Client: A phenylalanine sits on a loop at this site on elongation factor 1-beta. How does my minibinder meet it?

The target sequence is: MSQGSVATTFKIMPDSVETDLDQLEKEIKEKIKPSKLERIPIAFGLNAIVIVKVIDEKEGELDRITEEIKSIPGVREAEITNVARSW

The starting binder is: SFRRRVRVARVMVELLVEQVKKQGGTEEEIEEFLKRLANFFYPEDEELRERALEELRKEYEELRKEAEQ

This is the structural model for those sequences.
């Protein structure tokens, strides 16, 4: 059985300025269970969310998790920006 | 990919246009936002960061003009 894992960084874009970021972050923590979560202020009161999740290296798993993130109310987009082998 | 990441970043440019309509913003403030956004996606690659910034400037201009109609 493969035990390979990757630390995957997702950059998450909210769907409006009005999005309740406290609630969105709570749902991300509950549903995705990332190892890290950070709110990143950009400017003009706009924020993005960065998470890191350790994901098993198997076919389709990164895509499945990406779609799970995008299904959370308040998420407009999610983009993988880094993938590193987890030790 | 670069094209996918710019498309994702466009989401934030759309929100920027909304905020500028509501509360205003100077050209300098808007440029700073775009620089921060490009850096957010490409913190370690200066060449890609500059390319992204140029694309985001174009996206902002397009979206601003659409919002004026």
């Amino acid at each position: 059985m493969s035990q390979g894992s990757v630390a995957t960084t997702f950059k998450i874009m909210p769907d409006s300025v009005e999005t309740d970021l406290d609630q969105l972050e709570k749902e991300i923590k509950e549903k995705i269970k990332p190892s890290k979560l950070e709110r990143i202020p950009i400017a003009f009161g706009l924020n993005a969310i960065v998470i890191v999740k350790v994901i098993d290296e198997k076919e389709g798993e990164l895509d499945r998790i990406t779609e799970e993130i995008k299904s959370i109310p308040g998420v407009r987009e999610a983009e993988i920006t880094n993938v590193a082998r987890s030790w | 990919s670069f094209r996918r990441r710019v498309r994702v970043a466009r989401v934030m440019v759309e929100l920027l246009v909304e905020q500028v309509k509501k509360q205003g913003g100077t050209e300098e403030e808007i440029e700073e936002f775009l620089k921060r956004l490009a850096n957010f996606f490409y913190p370690e690659d200066e060449e890609l960061r500059e390319r992204a910034l140029e694309e985001l400037r174009k996206e902002y201009e397009e979206l601003r003009k659409e919002a004026e109609q």

Consultant: Helices 1 and 2 of the 69-residue binder gather around that ring, target Phe44. They also cover target strands bearing nonpolar Met13, Ile42 and Leu46 and charged Lys11, Arg76 and Glu79. All structures and binding effects here are computed by a model, not measured. Each candidate is compared with the parent, the best design so far.

Client: What happens with p.Met12Val and p.Glu29Thr? Binder Met12, in helix 1, rests on target Met13, and Glu29, in helix 2, on target Phe44.

Consultant: This candidate scores far below the parent. No reliable binding arrangement emerges, so there are no new contacts to read. Both replacements are short and beta-branched, which may cost reach and helix stability, but their effects cannot be separated.

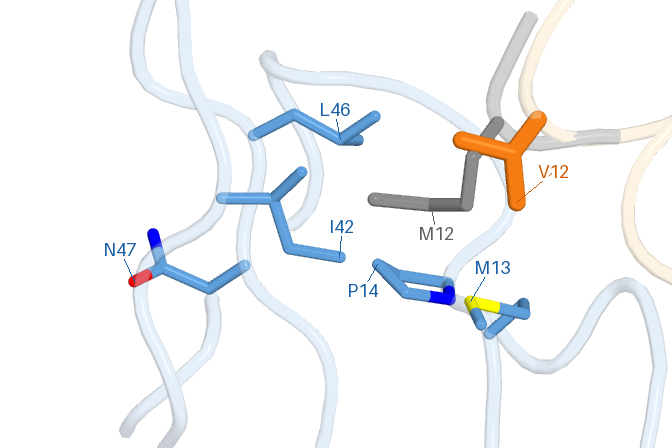
Binder substitution p.Met12Val, with the old side chain gray, the new one orange, and target residues including Met13, Ile42 and Leu46 blue. Dashes in these pictures mark polar contacts in a single prediction; the text counts only contacts that most of the models share.

Client: And p.Arg4Gly with p.Phe40Leu? In helix 1, Arg4 forms a salt bridge with target Glu79 but lies near target Lys70. In helix 2, Phe40 contacts target Lys11, Ile40, Ile42, Ala48 and Val50.

Consultant: The pair is expected to enhance affinity and is carried forward. Gly4 only grazes Glu79, while Leu40 retains Lys11 and Ile40, including a backbone hydrogen bond to Lys11. Binder Arg5 trades its Glu79 salt bridge for packing and a hydrogen bond to the target Thr81 backbone. Less charge repulsion or an easier fit could be responsible.

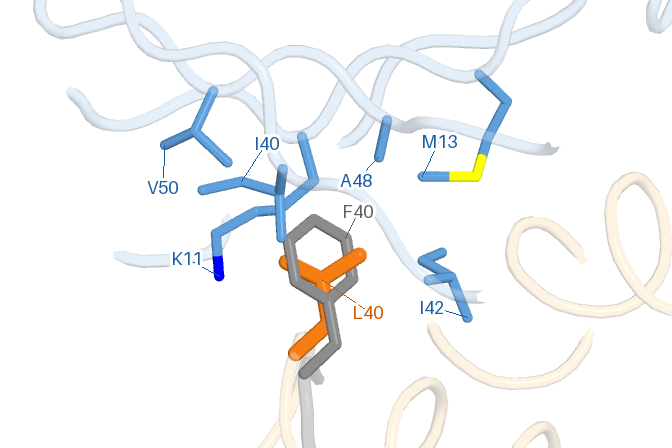
Substitution p.Phe40Leu beside target Lys11, Ile40, Ile42 and Val50.

Client: What about p.Leu16Gly and p.Gln23Met, both in helix 1? Leu16 lies against target Phe44, which Gln23 hardly reaches.

Consultant: This scores above the parent and replaces it. Met23 now contacts Phe44, and Gly16 sits just within reach of target Leu46. Glycine usually weakens a helix, but removing bulk here may let the target loop settle. This candidate alone cannot assign the credit.

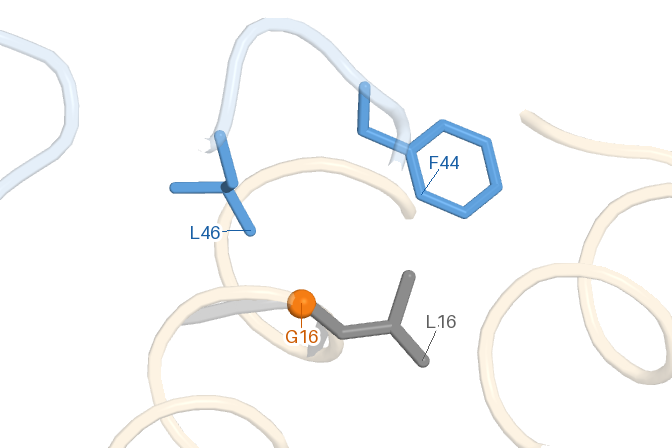
Substitution p.Leu16Gly near target Phe44 and Leu46.

Client: How do p.Ser1Lys and p.Phe41His fare? Ser1, at the binder's tip, skims target Glu79. Phe41, in helix 2, sits among target Lys11, Met13, Glu79 and Thr81.

Consultant: They are expected to reduce affinity sharply. The binder cannot be placed with confidence. Histidine is smaller and more polar than phenylalanine, so it plausibly suits the methionine and the neighboring carbon chains less well, though the new lysine may contribute.

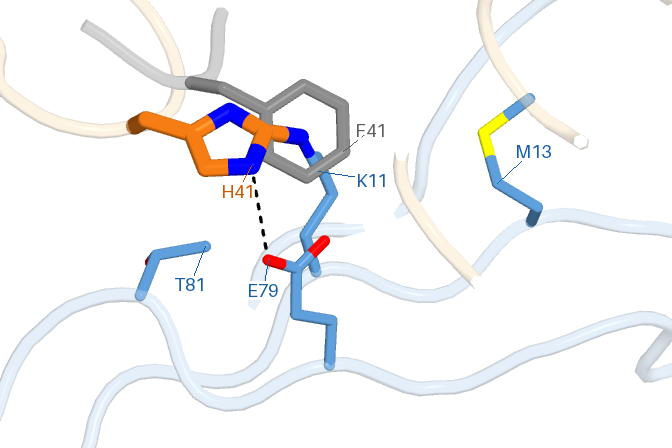
Substitution p.Phe41His among target Lys11, Met13, Glu79 and Thr81.

Client: And p.Leu63Tyr alone? Leu63, in binder helix 3, has no lasting contact with the target.

Consultant: It falls far below the parent, with no dependable model of the complex. Interface contacts do not explain this. Perhaps the larger, more polar ring disturbs the binder's own fold.

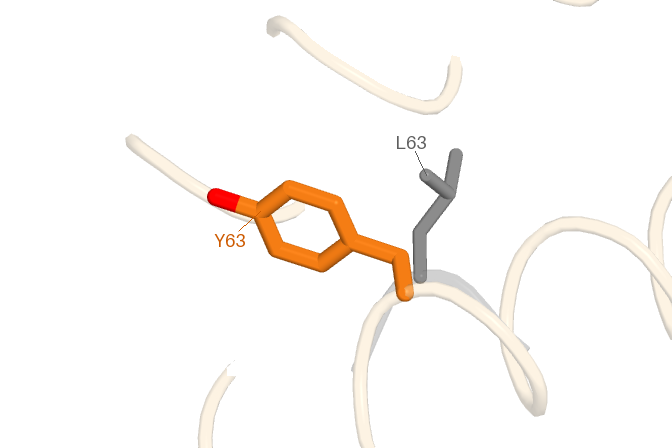
Substitution p.Leu63Tyr, with no target residue close enough to draw.

Client: What does p.Val8Ala do? Val8, in helix 1, leans on target Glu77 and Glu79.

Consultant: It is expected to enhance affinity, and this candidate becomes the parent. Ala8 keeps the Glu79 contact and gives up Glu77. Alanine favors helices, and its small methyl group probably fits more easily against this acidic stretch of strand.

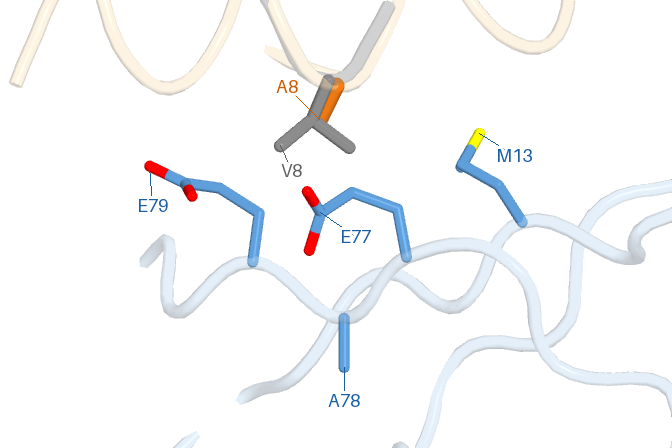
Substitution p.Val8Ala facing target Met13, Glu77, Ala78 and Glu79.

Client: Consider p.Gly4Ala with p.Val20Arg, in helix 1. Gly4 is marginally in contact with target Glu79, and Val20 presses on target Phe44.

Consultant: A large drop in affinity is predicted. Ala4 remains peripheral, whereas Arg20 holds no stable target contact, and binder Gln19 loses target Leu46. Replacing a compact nonpolar neighbor of Phe44 with a long charged one is the likelier cause, although it is not isolated.

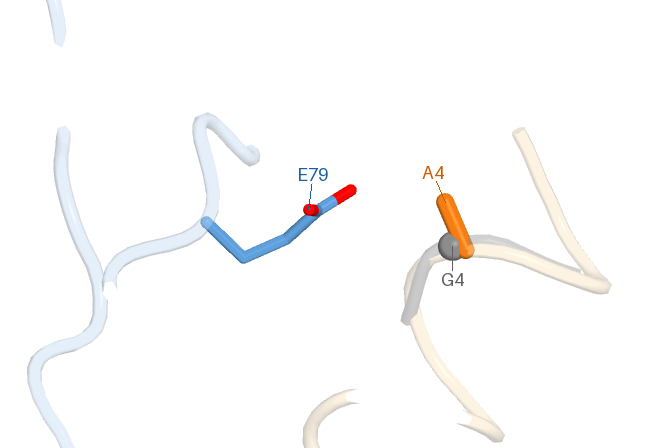
Substitution p.Gly4Ala next to target Glu79.

Client: What of p.Val11Lys and p.Gly25Ile? Val11, in helix 1, touches target Met13 and Arg76. Gly25, in a binder loop, brushes target Phe44.

Consultant: Together they score far below the parent. Lys11 gains a salt bridge to target Glu77 but leaves Met13. Ile25 reaches Phe44, while binder Gln19 loses its hydrogen bond to that residue's backbone. The added contacts apparently fail to repay the lost ones.

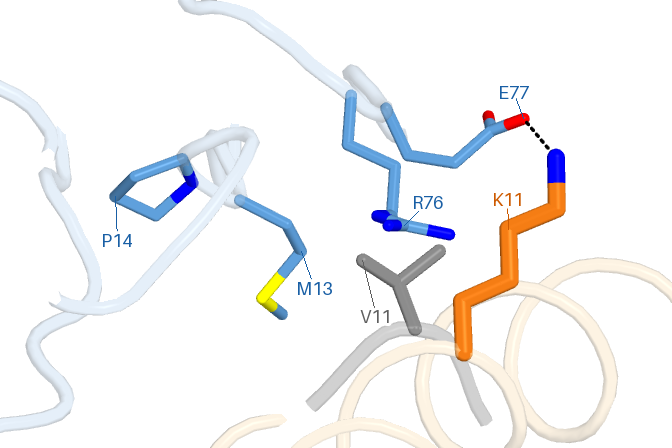
Substitution p.Val11Lys with target Met13, Arg76 and Glu77.

Client: Suppose the substitutions are p.Ala8Val and p.Asp45Asn. Binder Ala8 meets target Glu79, and Asp45, in a binder loop, has no consistent target partner.

Consultant: That candidate scores below the parent. Val8 regains target Glu77, and Asn45 stays off the interface. This agrees with the earlier preference for alanine at position 8, so touching more of the target need not help.

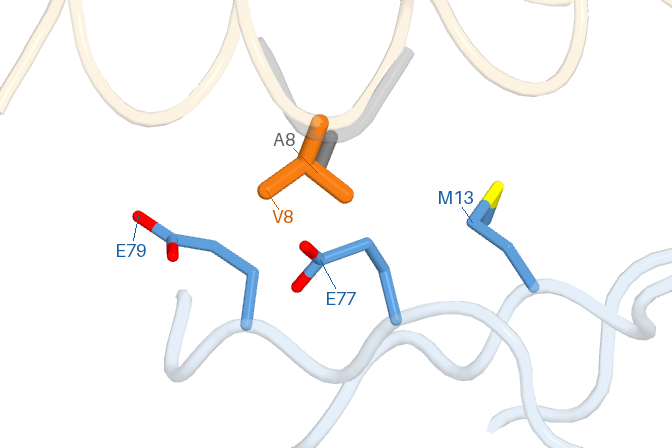
Substitution p.Ala8Val opposite target Met13, Glu77 and Glu79.

Client: How about p.Glu29Asp with p.Phe41Val, in helix 2? Glu29 borders target Phe44, and Phe41 spans target Lys11, Met13, Glu79 and Thr81.

Consultant: These are expected to reduce affinity greatly. Asp29 still meets Phe44, but Val41 makes only glancing contact with Met13 and Thr81. The salt bridge from binder Glu14 to target Arg76 also disappears. Valine probably leaves much of the ring's space unfilled, though aspartate may share the blame.

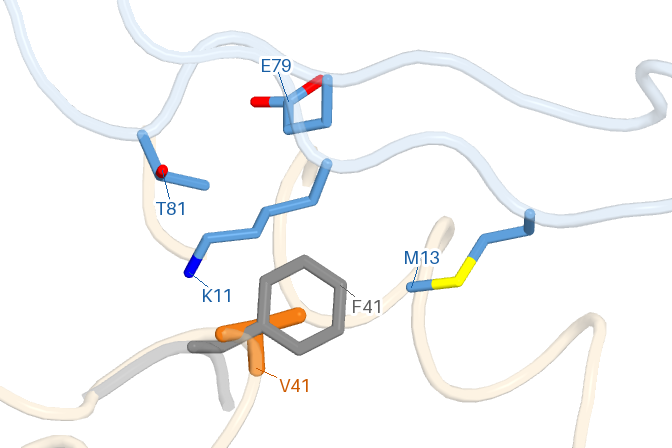
Substitution p.Phe41Val amid target Lys11, Met13, Glu79 and Thr81.

Client: And p.Arg5Ala with p.Tyr60Phe? Arg5, in helix 1, lies along target Glu79 and Thr81, hydrogen bonding to the latter's backbone. Tyr60, in helix 3, makes no regular target contact.

Consultant: Predicted affinity is essentially unchanged, and the parent stays. Ala5 forms a hydrogen bond to Glu79 through its own backbone, perhaps offsetting the lost arginine contacts. Phe60 remains outside the interface.

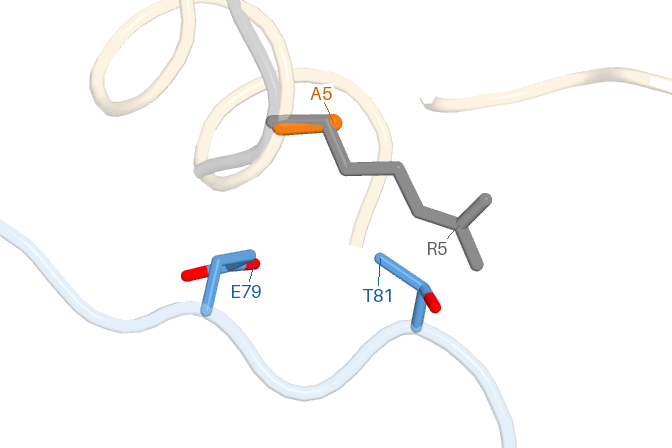
Substitution p.Arg5Ala alongside target Glu79 and Thr81.

Client: What follows from p.Ala8Val plus p.Gly16Leu? Binder Ala8 rests on target Glu79, and Gly16 scarcely meets target Leu46.

Consultant: The combination is expected to reduce affinity. Val8 again adds target Glu77, Leu16 returns to target Phe44, and binder Leu15 loses target Asp15. Extra bulk may shift helix 1, but valine is already disfavored at position 8, so leucine's share is uncertain.

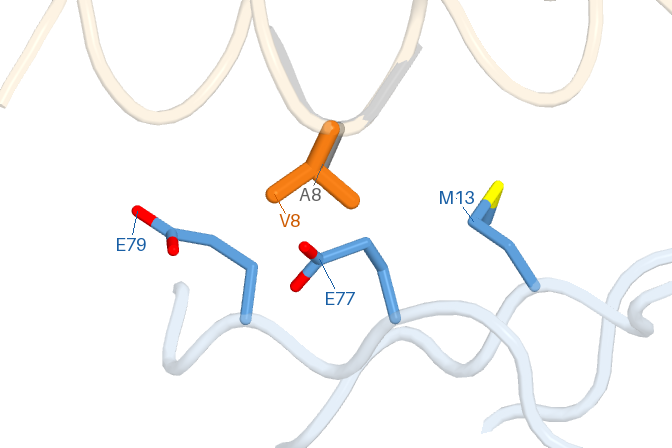
Substitution p.Ala8Val against target Met13, Glu77 and Glu79.

Client: What about p.Met23Gln by itself? Binder Met23 sits against target Phe44.

Consultant: It scores about level with the parent, which keeps Met23. Gln23 only skims Phe44, and binder Gln19 loses its Phe44 hydrogen bond and its contact with target Leu46, evidently at little cost. This suggests that the earlier paired gain owes more to Gly16 than to methionine.

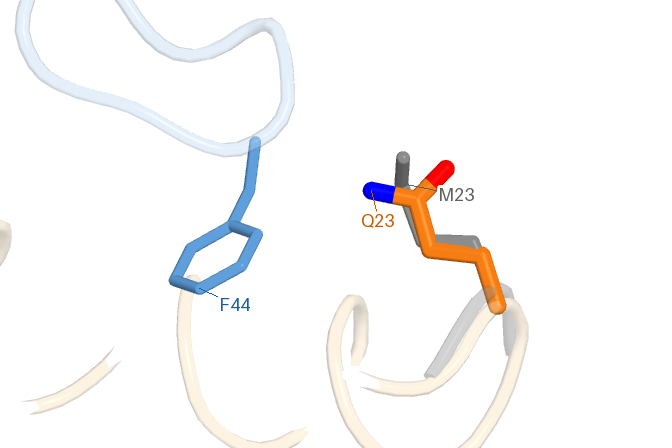
Substitution p.Met23Gln beside target Phe44.

Client: Take p.Gln19Ile and p.Glu29Gly. Gln19, in helix 1, contacts target Val17, Phe44 and Leu46 and hydrogen bonds to the Phe44 backbone. Binder Glu29 also flanks Phe44.

Consultant: The candidate lands far below the parent, and its placement on the target is unresolved. Isoleucine's side chain cannot make the hydrogen bond, but that loss is tolerated with p.Met23Gln. Its branched shape, or glycine loosening helix 2, may matter more.

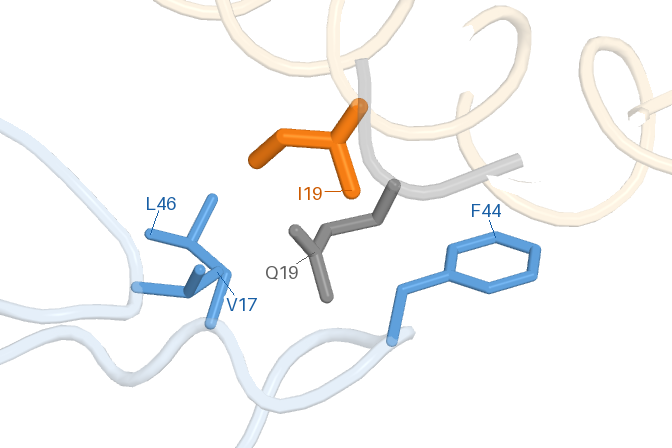
Substitution p.Gln19Ile near target Val17, Phe44 and Leu46.

Client: And p.Gly16Phe alone? Binder Gly16 has just a faint contact with target Leu46.

Consultant: It is expected to reduce affinity substantially. Phe16 contacts target Phe44 and Leu46, but binder Phe33 loses its hold on Phe44. The new ring seems to intrude on existing packing, which supports leaving this space open.

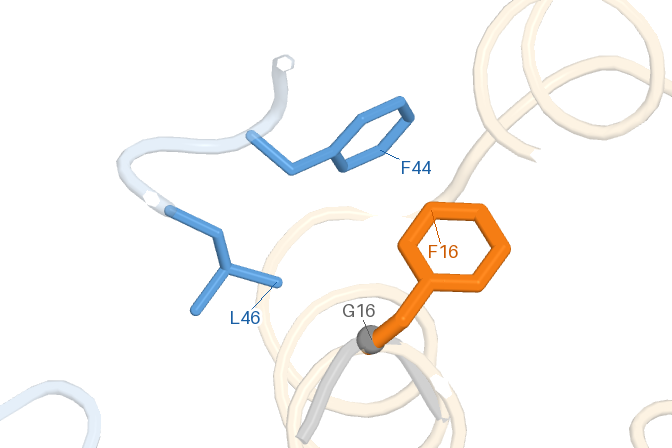
Substitution p.Gly16Phe facing target Phe44 and Leu46.

Client: How does p.Leu40Tyr compare? Binder Leu40 touches target Lys11 and Ile40, with a backbone hydrogen bond to Lys11.

Consultant: It scores far below the parent, and no trustworthy complex is predicted. The starting design accommodates phenylalanine here, so a ring alone is an incomplete explanation. Tyrosine's hydroxyl may lack room or a partner on this largely nonpolar patch.

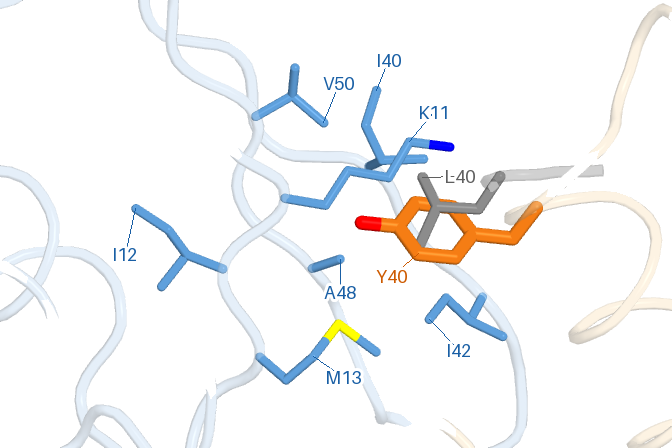
Substitution p.Leu40Tyr with target Lys11, Ile40, Ile42, Ala48 and Val50.

Client: What about p.Gly4Asn and p.Met23Ile? Binder Gly4 lies at the fringe of target Glu79, and Met23 contacts target Phe44.

Consultant: Expected affinity stays about the same, so neither is adopted. Asn4 hardly engages Glu79, and Ile23 only brushes Phe44. Both positions appear peripheral enough to accept some variety.

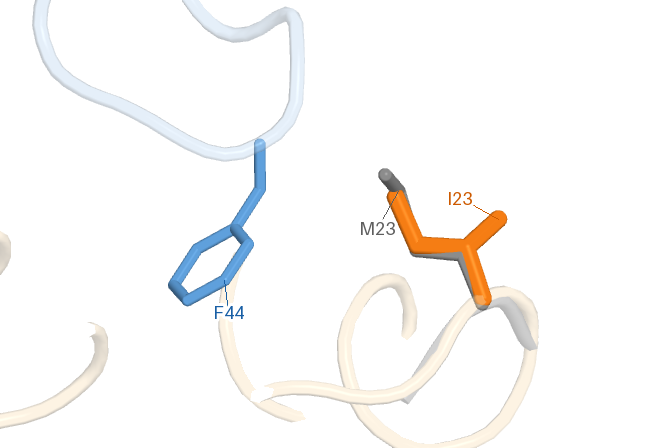
Substitution p.Met23Ile next to target Phe44.

Client: Which design comes out best overall?

Consultant: The one carrying p.Arg4Gly, p.Val8Ala, p.Leu16Gly, p.Gln23Met and p.Phe40Leu. It scores far above the starting design, and its interface is predicted with confidence.

Its sequence is: SFRGRVRAARVMVELGVEQVKKMGGTEEEIEEFLKRLANLFYPEDEELRERALEELRKEYEELRKEAEQ

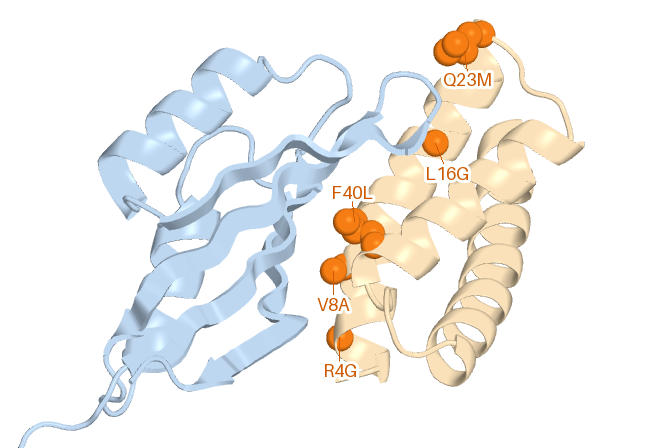
The whole final complex, with the target pale blue, the binder pale orange, and side chains that differ from the start as orange spheres.

Client: So what does this target want from a binder?

Consultant: The predictions favor surrounding target Phe44 without crowding it. Binder Gln19, Val20, Glu29 and Phe33 line that loop, Gly16 leaves room, and position 23 tolerates methionine, glutamine or isoleucine.

Over the strands, they favor nonpolar side chains on target Met13, supplied by binder Val11, Met12 and the aromatic Phe41, along with a small alanine at position 8 and leucine at 40. Binder Leu15 covers target Leu46. Polar links complete the modelled interface, with binder Glu14 pairing with target Arg76 and binder Arg36 hydrogen bonding to the target Ile42 backbone, although no candidate probes those residues directly.

The clearest things to avoid are valine at binder position 8, phenylalanine at 16, and tyrosine at 40 or even at 63, away from the interface. Paired substitutions also argue, less directly, against positive charge at 11 or 20, smaller side chains at 12, 29 or 41, and isoleucine at 19. Overall, the predictions favor side chains sized to the available space over those that simply add contacts.